Substitutions in a helical minibinder against a Hymenobacter STAS/SEC14 domain protein

The target was a STAS/SEC14 domain-containing protein from Hymenobacter, possibly a single domain of a longer chain. The site was a largely helical surface, with a hydrophobic patch lying beside polar and charged side chains.

Target sequence: MTTATPRLYFKNALGCLYGHPDGYALIRFNAGTPKPAELQALFTQVRRLLELNRWHRFLTDQRLLAPCTPAEVAWIVTHWRDTAAEHPDGLYGAVVMSHNVFTRLVMGQIVQEANVGSMHFRRFETEAEATAWIEHVG

The starting design was a minibinder of 92 residues: SEIERARRRLALAAERLFDLYERMVDKAEFAPGEVTLEDLRSHERWSRRVAALVEEAKRVDPANRPFYERVGRQNRISLARVRRLYREAMAQ

Here is the predicted structure of the unmutated complex.
Amino acid sequence: MTTATPRLYFKNALGCLYGHPDGYALIRFNAGTPKPAELQALFTQVRRLLELNRWHRFLTDQRLLAPCTPAEVAWIVTHWRDTAAEHPDGLYGAVVMSHNVFTRLVMGQIVQEANVGSMHFRRFETEAEATAWIEHVG
Amino acid sequence: SEIERARRRLALAAERLFDLYERMVDKAEFAPGEVTLEDLRSHERWSRRVAALVEEAKRVDPANRPFYERVGRQNRISLARVRRLYREAMAQ
């Protein structure tokens, strides 16, 4: 057990990516309308952080996230399928759902499409529930 | 607005359907003897509801038409899987 604070690994206008001392990536999305390049950069850094540490778990806090465009949806689904292929024993993603109803629809669609093979997404209303789950699956 | 109402109706129905889908998948894997005909029929009803709301959303919010088409395609795929899981559970 550790009391250490998550360590910032990368940030841009879309959000912050931390390495959590319990061995998972933590992503906190900002409010606002992101640019496609910022979305791709942040998600690419999540993939790299997991690879560098040989981690298989991440928690994404989407409470403030604005809806993604259709092109971004397609990119994100492909990204997670490609990332999961690098984790044949399982890749676990907890989602703290957005307050924005349309964002929840968009992310639900992404989860359904990406939740194949070794990819294991779960959606949660609260961060506490998401954290409890992510700490047990690893 | 009309767009916001269409988005909200679809989002709420899709969330209900996602929940039913996840429950069916879990039952089929871990408790197939608990799968019921009502599980299938509930999914079919909400799948039809979502399909109708997809068509409405495409009409009133054409800027997001590719996304709505994606929702419709996945809805059909998910229904086919639920029907298969039901048949497999009844065969056990």

Nothing was measured in the laboratory; every structure and outcome described here was computed. The binder's first and third helices initially covered the target's hydrophobic Val101, Phe102, Leu105 and Val106 and its polar Gln109 and Gln112, with salt bridges to target Arg104, Glu113 and Arg123. Each round altered the best design so far, called the template.

The first round made V71A in the third helix, where the binder's Val71 packed against target Gln109. Given this substitution, the variant was expected to fall far short of the template in binding. Alanine scarcely reached Gln109, and the binder's Gln74 also lost touch with it, suggesting that the valine's bulk had supported local packing.

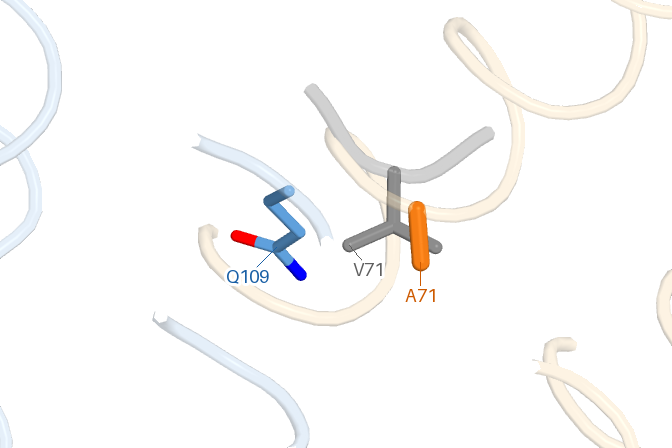
V71A beside target Gln109, with the old side chain in gray, the new one in orange and target residues in blue. These views use one predicted model apiece and draw its polar contacts as dashes; some don't hold up in repeat predictions, and the text doesn't count them.

The second round combined R7M, A11F and F18W in the first helix. The binder's Arg7 had touched target Phe102, its Ala11 target Val101 and Leu105, and its Phe18 target Gly108, Gln112 and Arg123. Together, the substitutions were predicted to weaken binding greatly. No reliable complex emerged. A phenyl ring may have crowded the space that suited alanine, but no single change could be blamed.

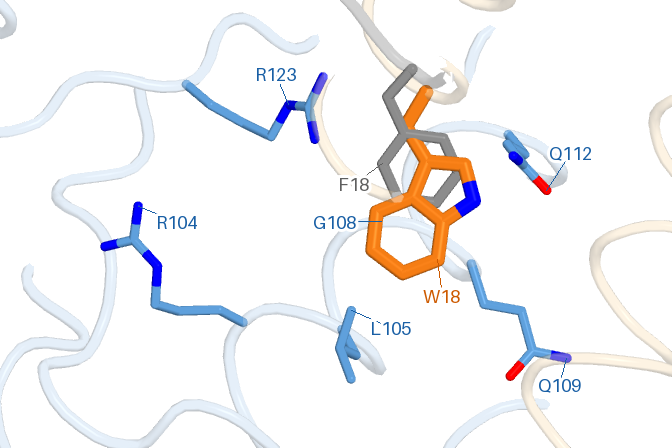
F18W near target Leu105, Gly108, Gln112 and Arg123.

The third round introduced R8V, R70H and V71L. The binder's Arg8 grazed target Val101, its Arg70 lay against target Ala74 and formed a salt bridge with Glu113, and its Val71 touched target Gln109. The prediction was that this variant may well bind more tightly, and it became the template. Val8 remained marginal, His70 hydrogen-bonded to Glu113, and Leu71 kept the Gln109 contact. These similar contacts offered no clear explanation for the gain.

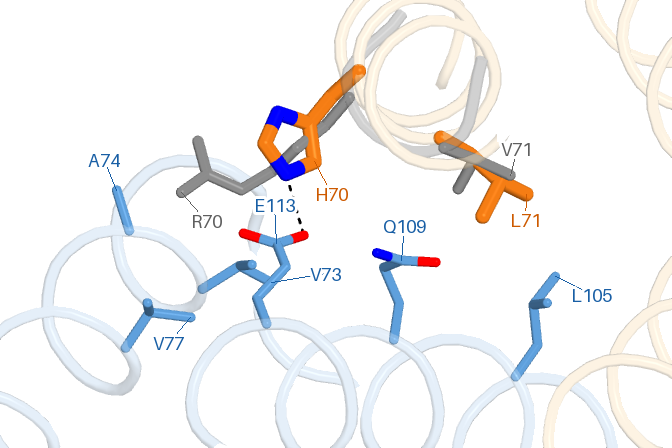
R70H and V71L near target Ala74, Gln109 and Glu113.

The fourth round made S78D, replacing a third-helix serine that hydrogen-bonded to target Gln112. Benchmarked against the template, the variant ranked far lower for predicted binding. It could not be placed confidently on the target. A charged group perhaps fitted poorly where the small hydroxyl sat in this particular arrangement.

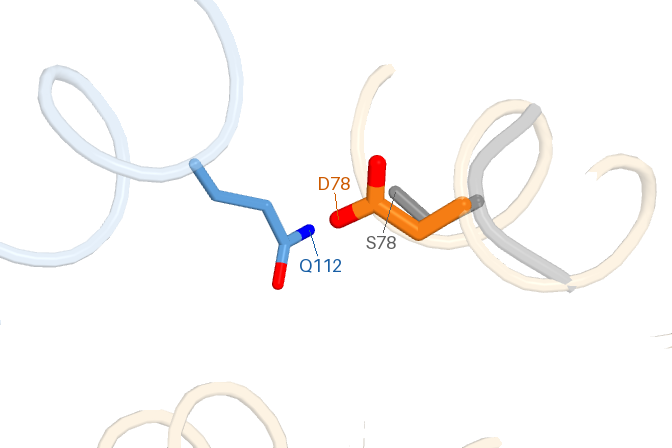
S78D beside target Gln112, with the variant laid onto the template's pose.

The fifth round joined A11N, F18L and F67M. The binder's Ala11 lightly touched target Val101 and Leu105, its Phe18 met target Gly108 and Gln109, and its Phe67, in the third helix, covered target Leu105 and Val106. By the prediction, these changes probably left the binder holding the target much less tightly. The binding mode became uncertain. Removing two aromatic rings and putting an amide beside hydrophobic residues were both plausible costs.

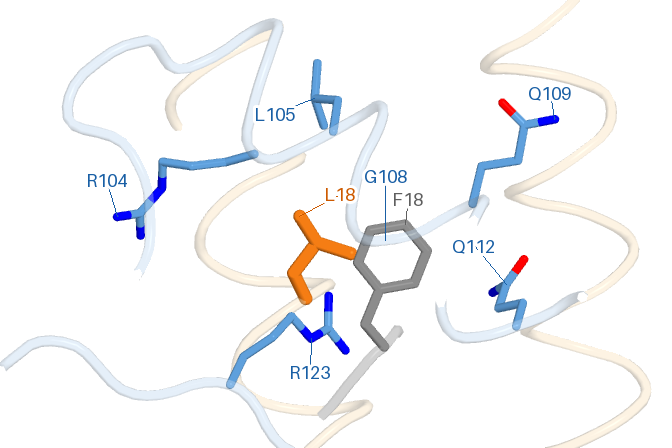
F18L near target Leu105, Gly108 and Gln109.

The sixth round made V8M, at a first-helix position that only brushed target Val101. Under V8M, predicted affinity held roughly steady, and the template was retained. The longer methionine did pack on Val101, but this peripheral contact apparently added little.

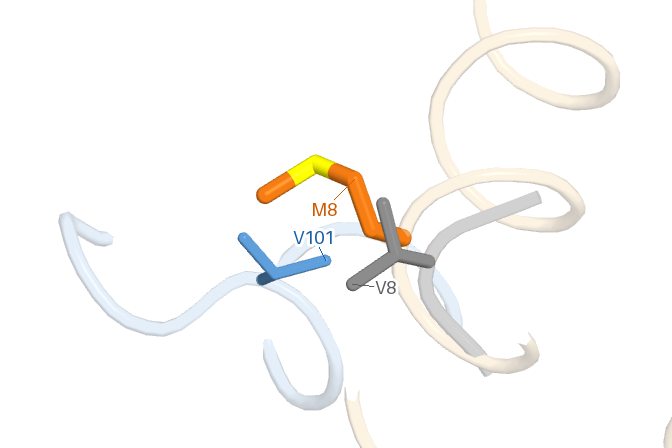
V8M beside target Val101.

The seventh round made Y68V, where the binder's third-helix tyrosine rested on target Phe102. The variant was expected to fall well below the template in binding. No dependable pose was found. Valine is short and branched, and presumably could not replace the broad contact between aromatic side chains.

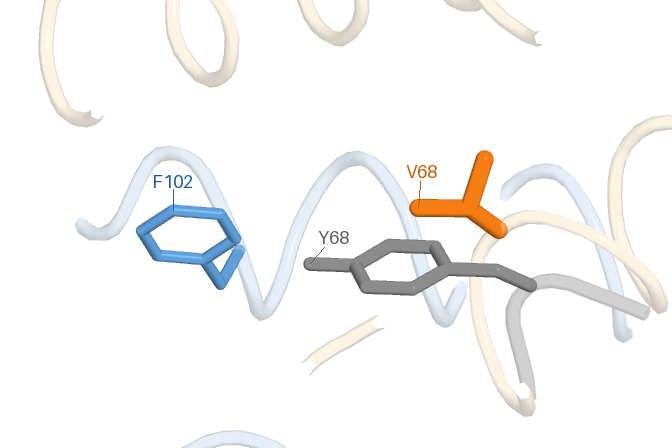
Y68V beside target Phe102.

The eighth round tested F18W alone, with the binder's Phe18 lying against target Gly108 and Gln109. The computed verdict was that it strengthened binding, and it was carried forward. Tryptophan kept both contacts and extended to target Leu105, Gln112 and Arg123. Glycine leaves a hollow on a helix surface, which the larger ring probably covered more fully. In hindsight, this pointed to R7M or A11F as the likelier difficulty in the second round.

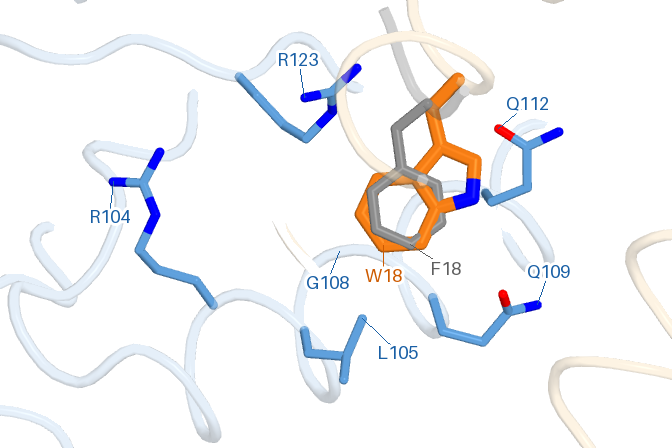
F18W among target Leu105, Gly108, Gln109, Gln112 and Arg123.

The ninth round combined L10F, Y21M and L71V. The binder's Leu10 and Leu71 both touched target Leu105, while its first-helix Tyr21 touched target Gln112. Taken together, these gave a variant predicted to bind much less tightly than the template. Its placement was unresolved. Reshaping two neighbours of Leu105 at once may have spoiled the fit, although their effects could not be separated from that of Y21M.

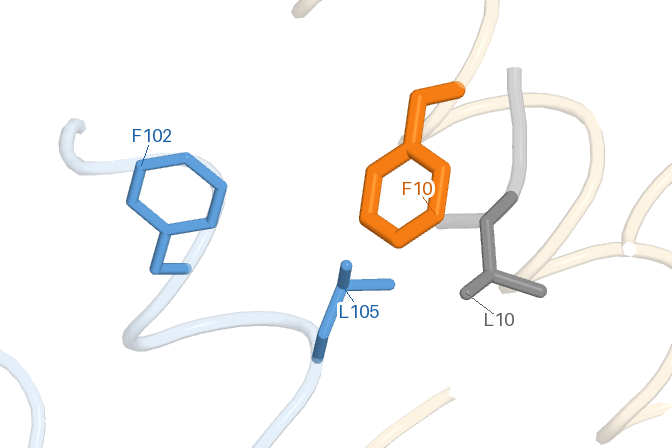
L10F near target Phe102 and Leu105.

The tenth round made Q74L, where the binder's third-helix glutamine packed on target Gln109 and Glu113. Against the template, the variant ranked far lower in modelled binding. It yielded no trustworthy complex. Leucine is of similar size but cannot hydrogen-bond, and probably suited this polar stretch poorly.

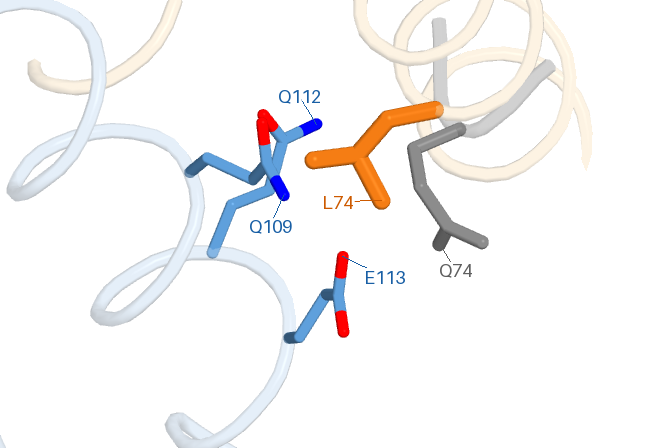
Q74L near target Gln109, Gln112 and Glu113.

The eleventh round made N64A in the binder loop before the third helix, where asparagine touched target Phe102. This was predicted to leave the binder holding the target about as tightly, so the template stood. Alanine still touched Phe102, implying that the amide had contributed little.

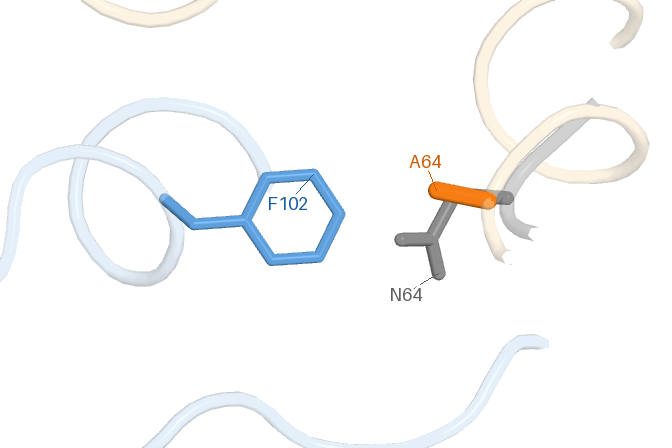
N64A beside target Phe102.

The twelfth round made E22R, at a first-helix glutamate in only slight contact with target Gln112, Asn115 and Arg123. Under this charge reversal, predicted affinity fell sharply. No convincing pose remained. Repulsion from the target's Arg122 and Arg123 was a likely cause, since charges act even without close packing.

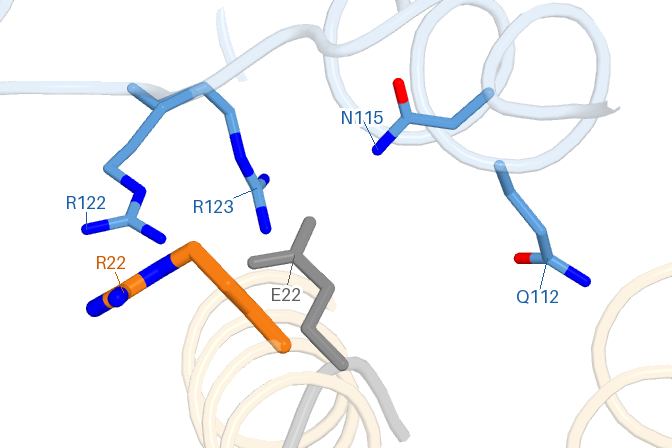
E22R near target Gln112, Asn115, Arg122 and Arg123.

The thirteenth round brought together D19V, Y21S and Y68R. The binder's Asp19 formed a salt bridge with target Arg123, its Tyr21 touched target Gln112, and its Tyr68 touched target Phe102. Given these substitutions, the variant was expected to trail the template badly in binding. The complex could not be modelled with confidence. The result agreed with the earlier sensitivity of position 68, though losing the acid or Tyr21 may also have mattered.

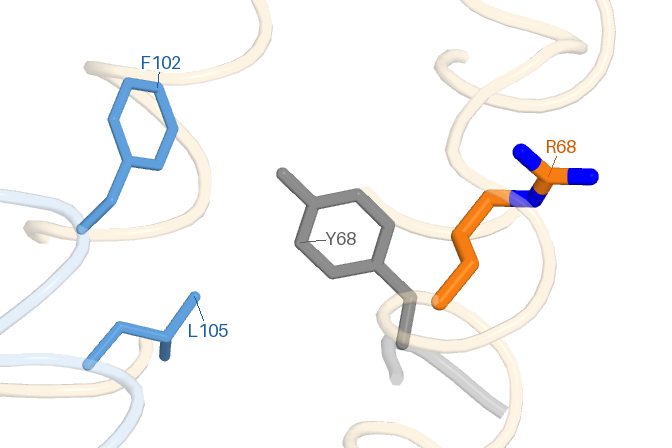
Y68R near target Phe102 and Leu105.

The fourteenth round combined N64Y, L71V and S78D. The binder's Asn64 touched target Phe102, its Leu71 touched target Leu105, and its Ser78 by now only grazed target Gln112. The set was predicted to strengthen binding and entered the template. The pose shifted, and Tyr64 hydrogen-bonded to the backbone of target Pro67 and Cys68 while packing on Cys68, Thr69, Pro70 and Phe102. Neither Val71 nor Asp78 kept a steady contact, and the binder's Trp18 lost several. The tyrosine's reach to the target loop was a plausible source of the gain, but was not tested alone. The shift may explain why aspartate was now tolerated.

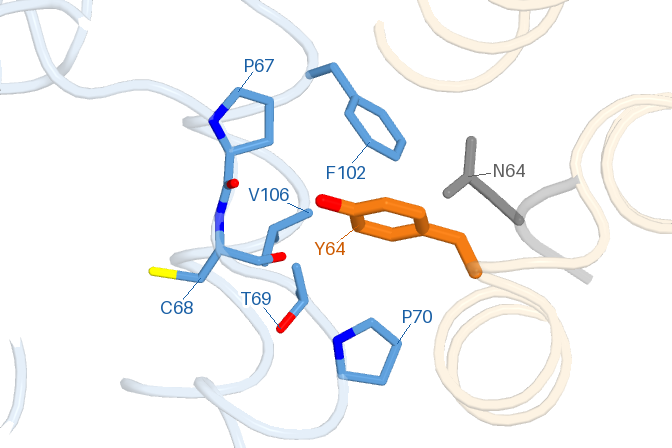
N64Y among target Pro67, Cys68, Thr69, Pro70 and Phe102.

The fifteenth round made R7A, where the binder's arginine packed on target Phe102. Taken alone, it gave a variant predicted to bind far less tightly. Alanine still touched Phe102, but the pose moved: the binder's Trp18 regained contacts, while its Tyr64 lost the hydrogen bond to target Pro67 and its packing on Cys68. The long arginine, which can lie across an aromatic ring, may have steadied this end of the interface.

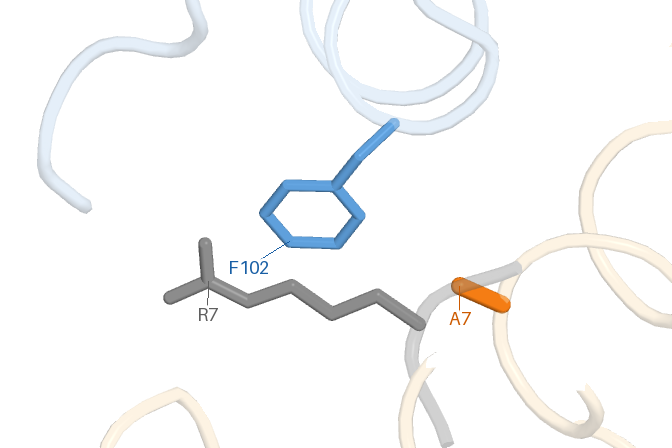
R7A beside target Phe102.

The sixteenth round made H70R, restoring the original residue where the binder's histidine packed on target Gln109 and hydrogen-bonded to Gln112. Benchmarked against the template, the variant ranked higher for predicted binding and replaced it. Arg70 packed on target Val73, Ala74 and Glu113, recovered the salt bridge with Glu113, and made a hydrogen bond involving the backbone with Gln109. As the pose shifted again, the binder's Trp18 returned to target Leu105, Gly108 and Gln109. Arginine's length and charge probably served both the nonpolar and acidic residues here, so histidine may not have caused the third round's gain.

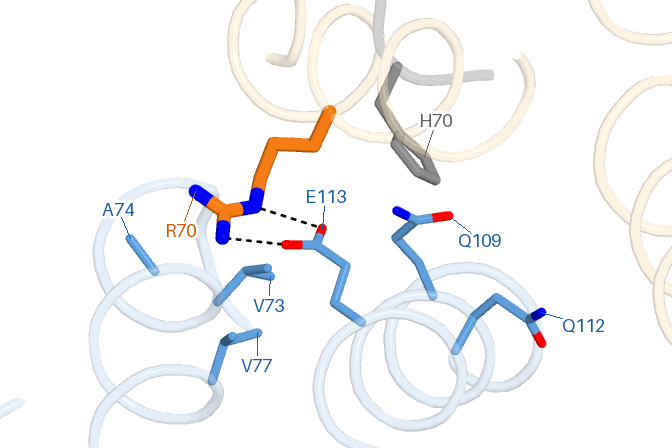
H70R among target Val73, Ala74, Gln109, Gln112 and Glu113.

The seventeenth round made L10K, where the binder's first-helix leucine lay against target Leu105. The prediction was that this probably left binding much weaker. No reliable pose was obtained, consistent with the cost of burying a charge against a hydrophobic patch.

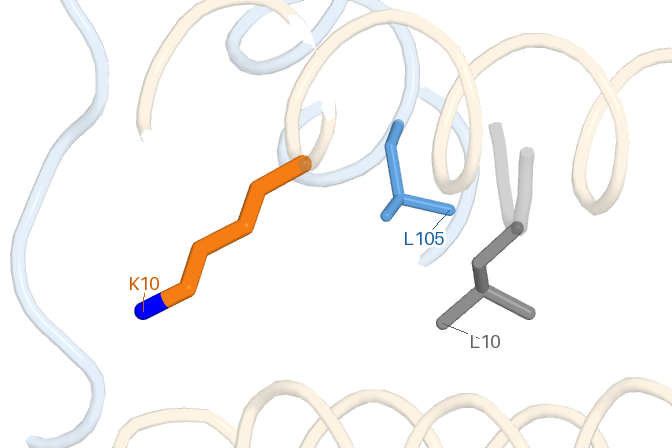
L10K beside target Leu105, with the variant laid onto the template's pose.

The eighteenth round combined W18T, Y64L and Q74Y. The binder's Trp18 spanned target Leu105, Gly108, Gln109, Gln112 and Arg123. Its Tyr64 hydrogen-bonded to the backbone of target Cys68 and packed on Thr69, Pro70 and Phe102, and its Gln74 touched target Gln112 and Glu113. Under these substitutions, predicted affinity dropped steeply. Thr18 made no lasting contact, Leu64 kept only Pro70 and Phe102, and Tyr74 retained the glutamine's partners. The lost reach at positions 18 and 64 was the likeliest explanation.

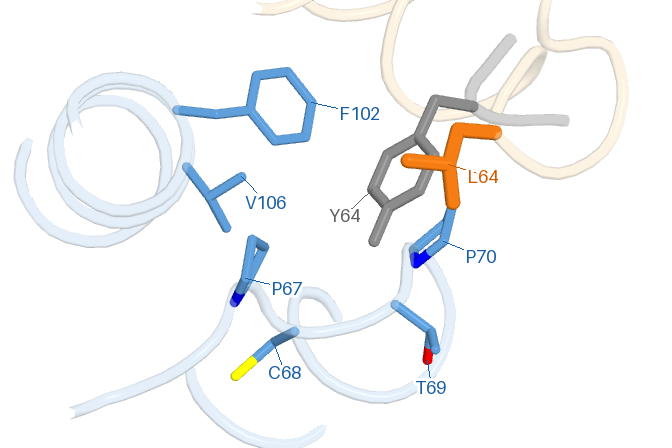
Y64L near target Cys68, Thr69, Pro70 and Phe102.

The best design was therefore that of the sixteenth round, which differed from the start by R8V, F18W, N64Y and S78D. Its interface was confidently modelled, and its predicted binding far exceeded that of the starting design.

Final sequence: SEIERARVRLALAAERLWDLYERMVDKAEFAPGEVTLEDLRSHERWSRRVAALVEEAKRVDPAYRPFYERVGRQNRIDLARVRRLYREAMAQ

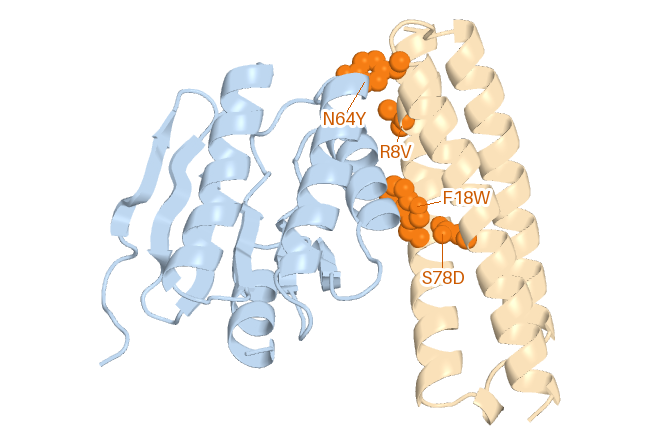
The final complex, with the target in pale blue, the binder in pale orange and side chains differing from the start as orange spheres.

Overall, the predictions favored enclosing the target's Phe102 and Leu105 with a long arginine at binder position 7, leucine at 10 and tyrosine at 68. Small Ala11 and aromatic Phe67 completed this patch, although they were changed only in combinations. The predictions also favored tryptophan at binder position 18 over target Gly108 and, less certainly, tyrosine at 64 reaching the backbone of the target loop. On the polar side, they preferred an acid at binder position 22 facing target Arg123, arginine at 70 facing target Glu113, and glutamine at 74. Binder position 71 accepted valine or leucine, position 8 tolerated methionine as well as valine, and aspartate at 78 depended on context, ultimately hydrogen-bonding to target Gln112. The changes to avoid, by these predictions, were shortening binder residues 7 or 68, alanine at 71, a positive charge at 10 or 22, and leucine at 74.